The target was a luciferase-like monooxygenase, possibly a single domain of it, from an unclassified Curtobacterium. Its binding site spanned helices and neighboring loops, and the binder was a 120-residue nanobody.

Target sequence: MTDTSTRVASPIRVPDPDLATAVHEPGGIAGIADRIRRTDADTVVLGADRFVQEHADGPRVDPTSAALALGRALPAHRFLIAVAPTRDHPYNVARRVLSLDHVLGGRVGLLVGAHDPGAHDPAADDERSHDPAEFARVVRGLWATWPFDSIVGDRSTGVFADTDRVRPLDHDGGPGGYRVRGPLTTPSRPGGSPVLAVWDDVDLPDADLRLSAATPVLPADAAQPGPATTA

Starting nanobody: QLQLVESGGGLVQAGGSMRLSCAASGTSIVLQMGWHRQAPGKQRELVARILDDLINYDDSVKGRFTISRDNTKNTVYLQMNSLKVEDTAVYYCAAEALDGESYEGDFDYWGQGTQVTVSS

The predicted pose of the binder on its target:
């Protein structure tokens, strides 16, 4: 009875220039959603251009905002939010992805890559240059700090979580590692923690999914004829 | 950015009722909202929170307080019934926003607070 919860994903990557257009133009989200619906993909990968050297100088869009908007437009699709340690702290990533996963009904997960070649941020703290496998394990640990089954009582009249079961993570990776306490401000979902995927430059054998530059990219629209200008 | 403005506080006799409101305005997308309170000389404590349809209450207010939210107005309410003297505190609205970057396990945005005083 092993592996009954494993699912096969059909992922598609949305290029960052397309995301930038979608979030900044009226009707842009609907347009991208229509393009995605015309594919066989069931999983939309947002922000993965950051892992690809040839896109290092391209535009960037926060994939979390795009995921919320697209997730509302595509209620049958799942989403993966791409992150490299060089841009984000694991506490903030864990919180955002879990909150989005709640809002989108269990359809949001995380994609961890080792490097963001376009990221050069002299203000970056030392936590953003660390081991991506440790980053991923800290995030997964944070998602477990407030288990859903620690919530007791009636949702409509409410009972706060059983505080004996909500515990800080208290992770200390030593010199050069992460130091992260928790807990998160949000309990896990009843269906379990968000999906944890890795890019092929991350050594995490127990990741739920593995993706790479070979993962299909959302096709460009066919040439859209401009409106004919007729006088 | 997000601003939170509480209203509805004041003086009430023990056993009475009061309803607090908190309106969120600004450009941030609000995911979770909640109420905290701080009595004189005590630490600020969570009273209730709401994320979509997930609601949690502190044990001390269970059965007496009800949190609700109008997502179209980004407004959260706290209906407080059967008030006790120990409910006297400054009540703060708090929110988690999609653009929030708190490390500390706190909510990202906080209101100024509204005083609730329960007299015996």
């Amino acid at each position: 009875m092993t592996d009954t919860s494993t699912r096969v994903a059909s992922p598609i990557r949305v290029p960052d220039p397309d995301l930038a257009t979608a979030v900044h133009e009226p009707g842009g989200i609907a347009g991208i959603a229509d393009r995605i619906r015309r594919t066989d993909a069931d999983t939309v990968v947002l922000g993965a251009d950051r892992f690809v050297q040839e896109h290092a100088d391209g535009p960037r869009v926060d994939p979390t905002s795009a995921a919320l908007a697209l997730g509302r437009a595509l209620p049958a699709h799942r989403f993966l939010i791409a992150v490299a340690p060089t841009r984000d702290h694991p506490y903030n990533v864990a919180r955002r992805v879990l909150s989005l996963d709640h809002v989108l009904g269990g359809r949001v997960g995380l994609l961890v890559g080792a490097h963001d070649p376009g990221a050069h941020d002299p203000a970056a703290d030392d936590e953003r240059s660390h081991d991506p496998a440790e980053f991923a394990r800290v995030v997964r640990g944070l998602w477990a700090t407030w288990p859903f089954d620690s919530i007791v009582g009636d949702r409509s009249t409410g009972v706060f979580a059983d505080t004996d079961r909500v515990r800080p993570l208290d992770h200390d990776g030593g010199p050069g590692g992460y130091r992260v306490r928790g807990p998160l401000t949000t309990p896990s979902r009843p269906g379990g923690s968000p999906v944890l995927a890795v890019w092929d430059d991350v050594d995490l054998p127990d990741a739920d999914l593995r993706l790479s530059a070979a993962t299909p990219v959302l096709p460009a629209d066919a040439a859209q004829p401009g409106p004919a200008t007729t006088a | 950015q997000l601003q939170l403005v509480e209203s509805g506080g004041g003086l009430v006799q023990a056993g009475g009722s009061m309803r607090l409101s908190c309106a969120a305005s600004g450009t941030s997308i609000v995911l979770q909202m909640g109420w905290h309170r701080q009595a004189p000389g005590k630490q600020r404590e969570l009273v209730a929170r709401i994320l979509d349809d997930l609601i949690n209450y502190d044990d001390s207010v269970k059965g007496r307080f009800t949190i609700s939210r109008d997502n179209t107005k980004n407004t959260v309410y706290l209906q407080m019934n059967s008030l006790k003297v120990e409910d006297t505190a400054v009540y703060y609205c708090a929110a988690e926003a999609l653009d929030g970057e708190s490390y500390e396990g706190d909510f990202d945005y906080w209101g100024q607070g509204t005083q609730v005083t329960v007299s015996s």

Residues are numbered sequentially along each chain, without an antibody scheme. All structures were modeled, so every effect on binding should be read as a prediction rather than a measurement.

At the outset, the nanobody's CDR3 loop lay along the target helix carrying Tyr91, Arg95, Arg96 and Ser99, while CDR2 rested against target His102 and Pro187. Each design was made from the best one so far, called the template.

The first design combined L98F and Y103M in CDR3. Binder Leu98 had nestled among target Thr64, Ser65 and Leu100, its backbone hydrogen-bonded to Arg96, while binder Tyr103 lay against target His89 and Tyr91. If both mutations were made, binding would probably be severely compromised. No reliable pose emerged. Phenylalanine may have been too bulky for the leucine's niche, but the two effects could not be separated.

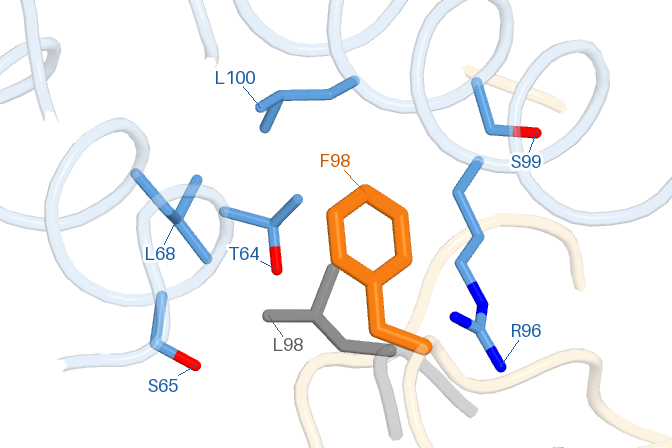
L98F is shown near target Thr64, Ser65 and Leu100, with the old side chain gray, the new one orange and target residues blue. In every panel, a dashed line is a polar contact in that particular model; the text counts only contacts that most of the models share.

Next came E104L and G105I in CDR3. Binder Glu104 had grazed target Tyr91, to which the backbone of binder Gly105 was hydrogen-bonded. With this pair in place, binding was expected to fall far below the template's. The model could not place the nanobody with confidence. Perhaps isoleucine, which branches close to the backbone, distorted the loop.

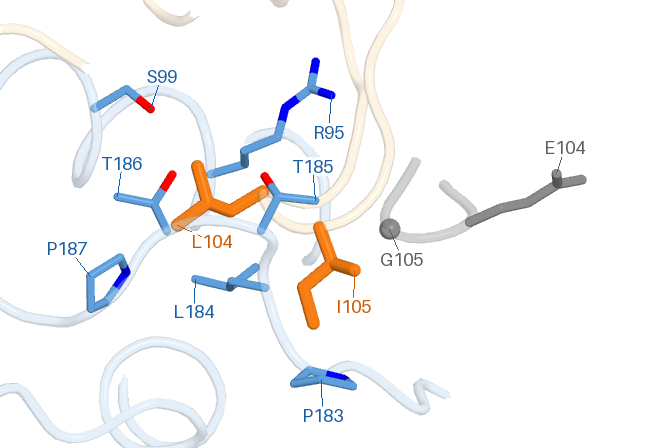
E104L and G105I are laid onto the template's pose near target Arg95 and Thr185.

D106S changed a CDR3 aspartate that only brushed target Arg95 and Thr185. Introducing it was predicted to leave binding about the same, and the template was kept. The serine also made only glancing contact. New packing elsewhere, including binder Arg49 against target Trp146, brought no evident benefit.

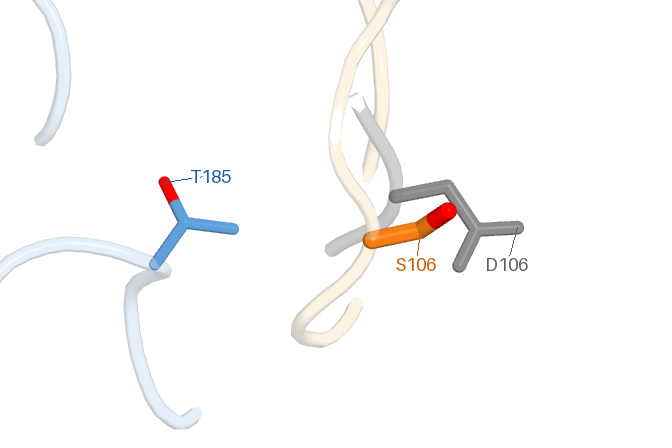
D106S is shown beside target Thr185.

S102T added a methyl group to a CDR3 serine in light contact with target Tyr91, Asn92 and Arg95. In the model, it rendered the binder no more or less sticky and was not retained. The threonine's backbone hydrogen-bonded to target Asn92, and binder Asp106 gained bonds to target Thr185. Such bonds replace bonds to water, which may explain why they added little.

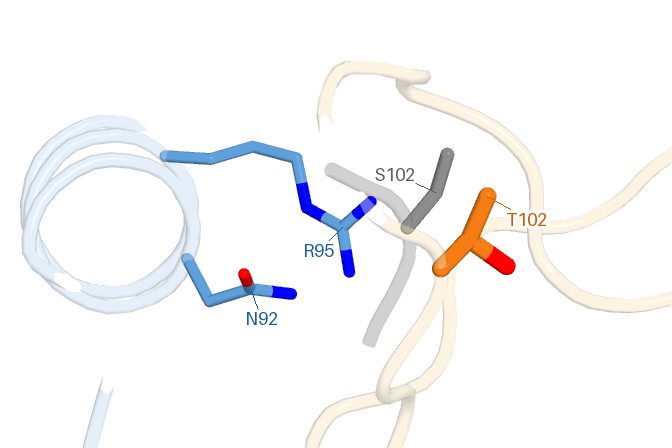
S102T is shown with target Asn92 and Arg95.

The following design joined E101R to S102T and D106S. All three original CDR3 residues had skimmed target Arg95, with binder Glu101 also near target Asn92. Were these changes made together, binding would probably suffer greatly. There was no dependable pose to explain why. Since the latter two mutations were tolerated singly, either the charge reversal in this setting or the combination seemed responsible.

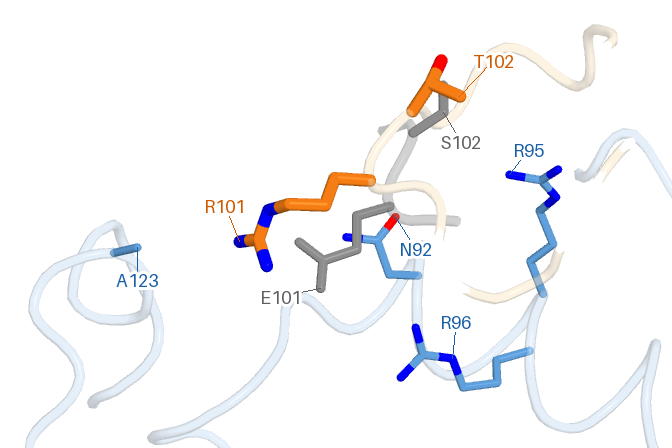
E101R and S102T are shown near target Asn92, Arg95 and Arg96.

Another CDR3 trio was E101R, G105D and D106S, replacing the two lightly engaged acids and the glycine whose backbone bonded to target Tyr91. For this variant, binding was expected to increase, and it became the template. Binder Arg101 formed a salt bridge with target Asp88, despite lying near the positive Arg96. Binder Ser106 hydrogen-bonded to target Arg95, Thr185 and Thr186, whereas binder Asp105 made little contact. The aspartate may have reshaped the loop or offset the added positive charge, though no mutation could be credited alone.

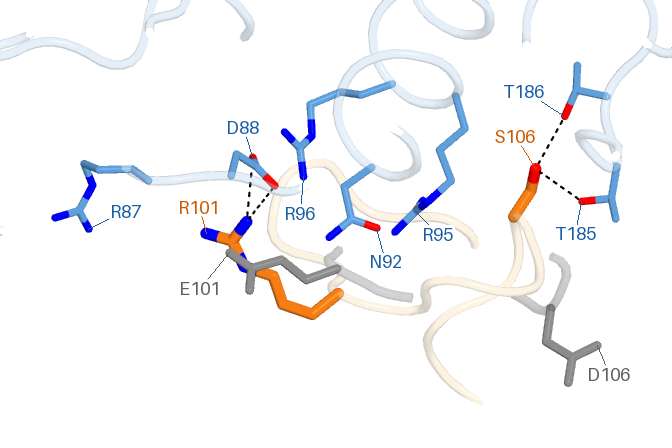
D106S and E101R are shown near target Asp88, Arg96 and Thr185, with the old binder laid onto the new pose.

In CDR2, L51D and D52L swapped neighboring side chains. Binder Leu51 had rested on target Ser99 and His102, and binder Asp52 on target Val103. Introducing the swap was predicted to lower binding sharply, and no convincing complex formed. One plausible cost was burying a charge where leucine had been.

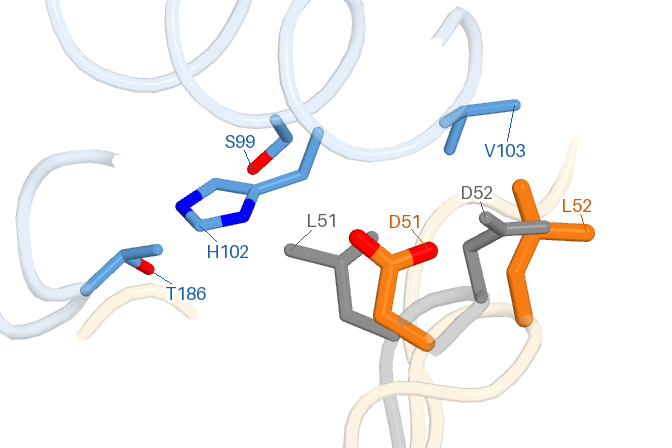
L51D and D52L are laid onto the template's pose near target Ser99, His102 and Val103.

I29L, L51F and Y103F altered all three CDRs. The original residues had leaned, respectively, on target Ser65, on Ser99 and His102, and on His89. Together the mutations made the modeled binder far less sticky. Its placement was uncertain, leaving the cause open, although even conservative changes of shape can spoil a close fit.

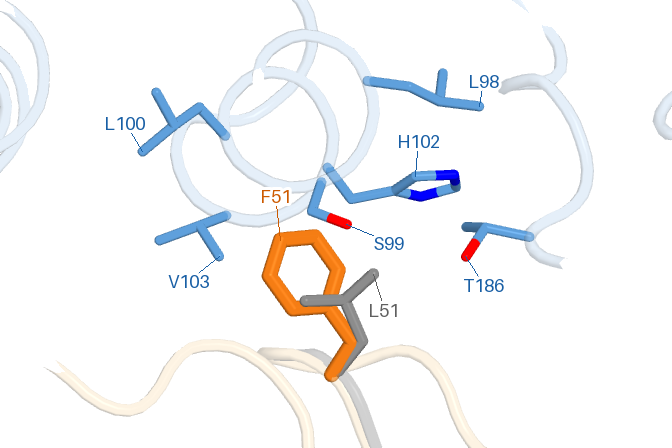
L51F is laid onto the template's pose near target Ser99, His102 and Thr186.

S102T was then tried on the current template, where the backbone of binder Ser102 bonded to target Arg95. If threonine were substituted here, binding would probably improve, so the mutation was carried forward. That bond persisted, while binder Tyr103 and Glu104 settled against target Tyr91 and binder Leu54 against target His102. Binder Ser106 lost its backbone bond to target Arg95. Threonine may have steadied the remodeled loop. The same mutation had been neutral earlier, so its value evidently depended on its neighbors.

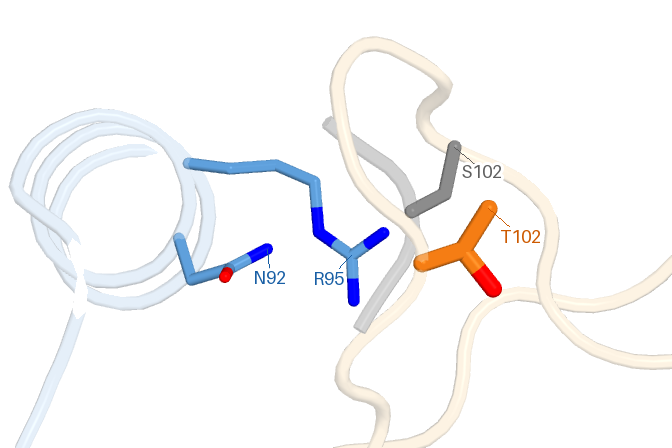
S102T is shown beside target Asn92 and Arg95.

Y57R replaced a CDR2 tyrosine lying loosely against target Gly158, Val159 and Phe160. Once arginine was in place, binding was expected to decrease, and the template stood. The arginine found no lasting partner, and binder Glu104 lost a hydrogen bond to the backbone of target Arg181. An aromatic ring probably suited this largely nonpolar patch better than a charge did.

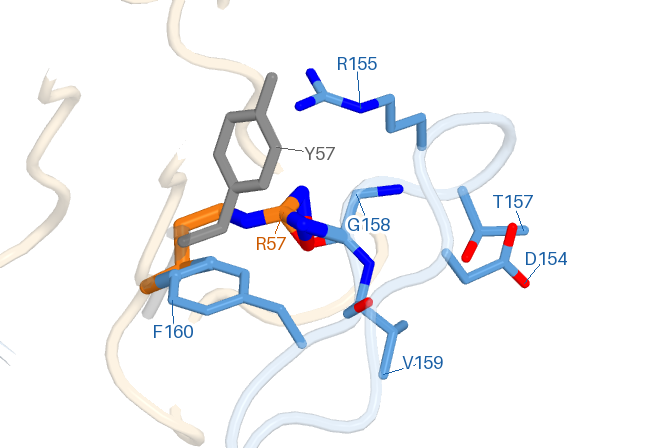
Y57R is shown near target Arg155, Gly158, Val159 and Phe160.

The next design paired D52G in CDR2 with D99E in CDR3. Binder Asp52 had pressed on target Val103, while binder Asp99 had no persistent contact. Introducing both was predicted to raise binding, and this became the template. Binder Gly52 only grazed target His102 and Val103, binder Glu99 brushed target Arg96, and the bond to target Arg181 was again lost. These contacts did not explain the gain, though removing a charge from beside valine may have helped.

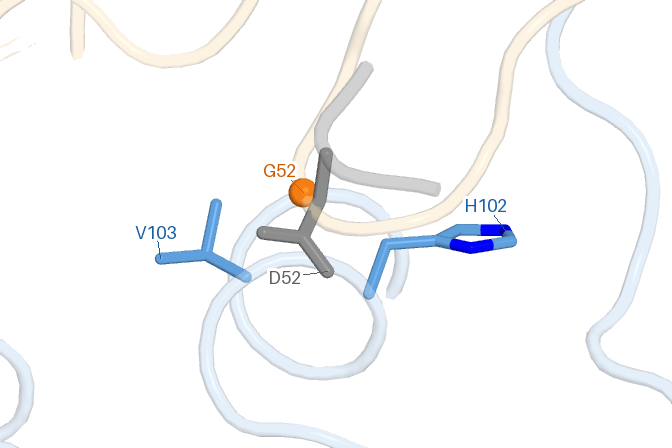
D52G is shown with target His102 and Val103.

Y103I exchanged the CDR3 ring lying against target His89 and Tyr91 for a branched aliphatic group. The modeled binder was about as sticky as before, so tyrosine stayed. Isoleucine kept both contacts, and the backbones of binder Arg101 and Thr102 gained bonds to target Asn92. Nonpolar bulk apparently sufficed here.

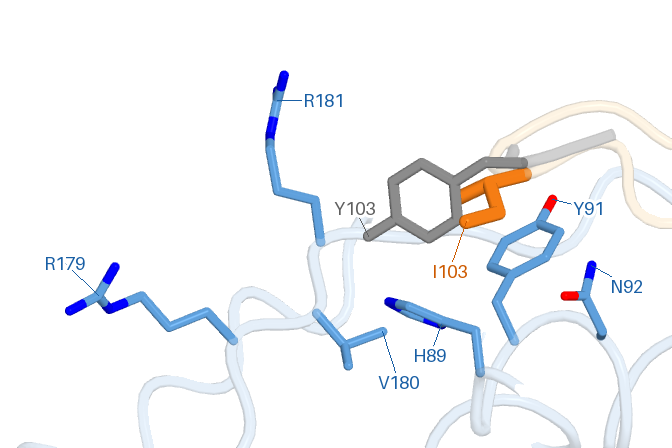
Y103I is shown near target His89, Tyr91 and Asn92.

S106E replaced the CDR3 serine hydrogen-bonded to target Thr185 and Thr186. If it were made, binding would probably be compromised, so serine was retained. Glutamate bonded to target Tyr91 and Thr185 and lay against Arg95, but gave up Thr186. Its new contacts may not have repaid that loss and the cost of stripping water from a charge.

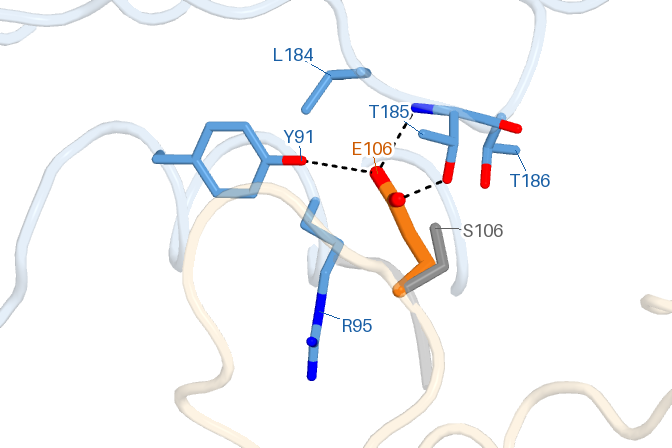
S106E is shown among target Tyr91, Arg95, Thr185 and Thr186.

G52M in CDR2 came with E104Y in CDR3. Binder Gly52 had scarcely reached target His102 and Val103, and binder Glu104 had rested on target Tyr91. With both replaced, binding was expected to drop steeply. Yet methionine packed against target Val103, and tyrosine against target Tyr91, Arg181 and Gly182. The added contacts left the loss unexplained, though accommodating larger side chains may have strained the loops.

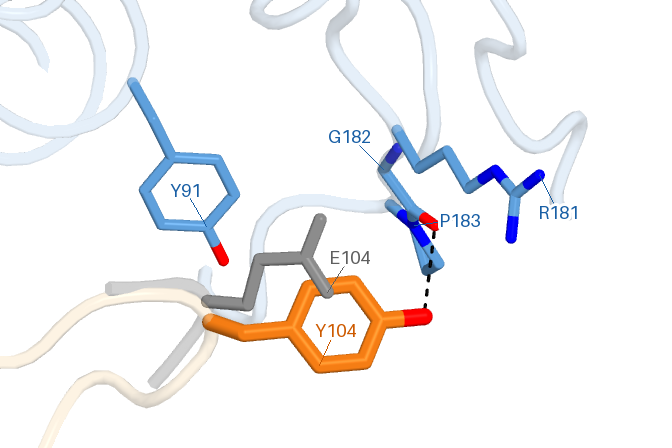
E104Y is shown near target Tyr91, Arg181 and Gly182.

G100D altered the CDR3 glycine whose backbone bonded to target Arg95 and Arg96. Introducing it was predicted to lower binding greatly. The aspartate sat near the similarly negative target Asp88, which lost its salt bridge to binder Arg101, and binder Leu98 lost its packing against target Leu100. Charge repulsion probably displaced the loop, despite the favorable arginines nearby.

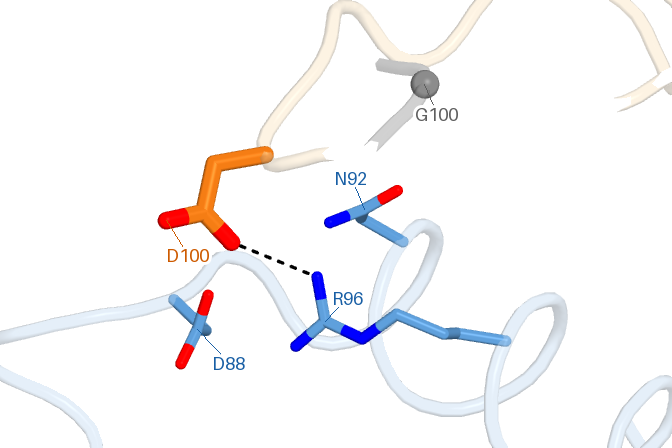
G100D is shown near target Asp88, Asn92 and Arg96, with the old binder laid onto the new pose.

The best design overall carried D52G, D99E, E101R, S102T, G105D and D106S. It was predicted to bind far better than the starting nanobody, with a confidently modeled interface.

Final nanobody: QLQLVESGGGLVQAGGSMRLSCAASGTSIVLQMGWHRQAPGKQRELVARILGDLINYDDSVKGRFTISRDNTKNTVYLQMNSLKVEDTAVYYCAAEALEGRTYEDSFDYWGQGTQVTVSS

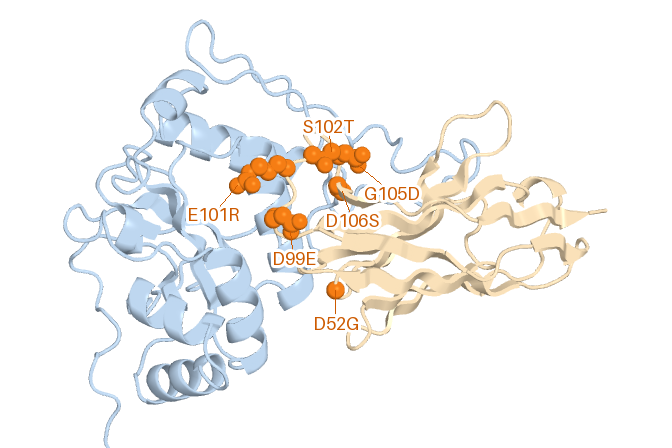
The final complex is shown with the target pale blue, the binder pale orange and the mutated side chains as orange spheres.

Overall, the predictions favored a CDR3 that followed the target helix closely. Binder Glu96 and Asp108 formed salt bridges with target Arg95, binder Leu98 filled the niche by target Thr64 and Leu100, and binder Gly100 offered backbone hydrogen bonds. Binder Arg101, reaching target Asp88, and a small, polar Ser106, reaching target Thr185 and Thr186, were favored together with binder Asp105. In that setting threonine helped at binder position 102, and position 103 accepted either tyrosine or isoleucine.

In CDR2, the predictions favored keeping Leu51 and Tyr57 and adopting Gly52, tested only alongside Glu99 in CDR3. They disfavored acids at binder positions 100 and 106, arginine at 57 and, less certainly because the mutations came in groups, added bulk at 51, 52, 98 and 104.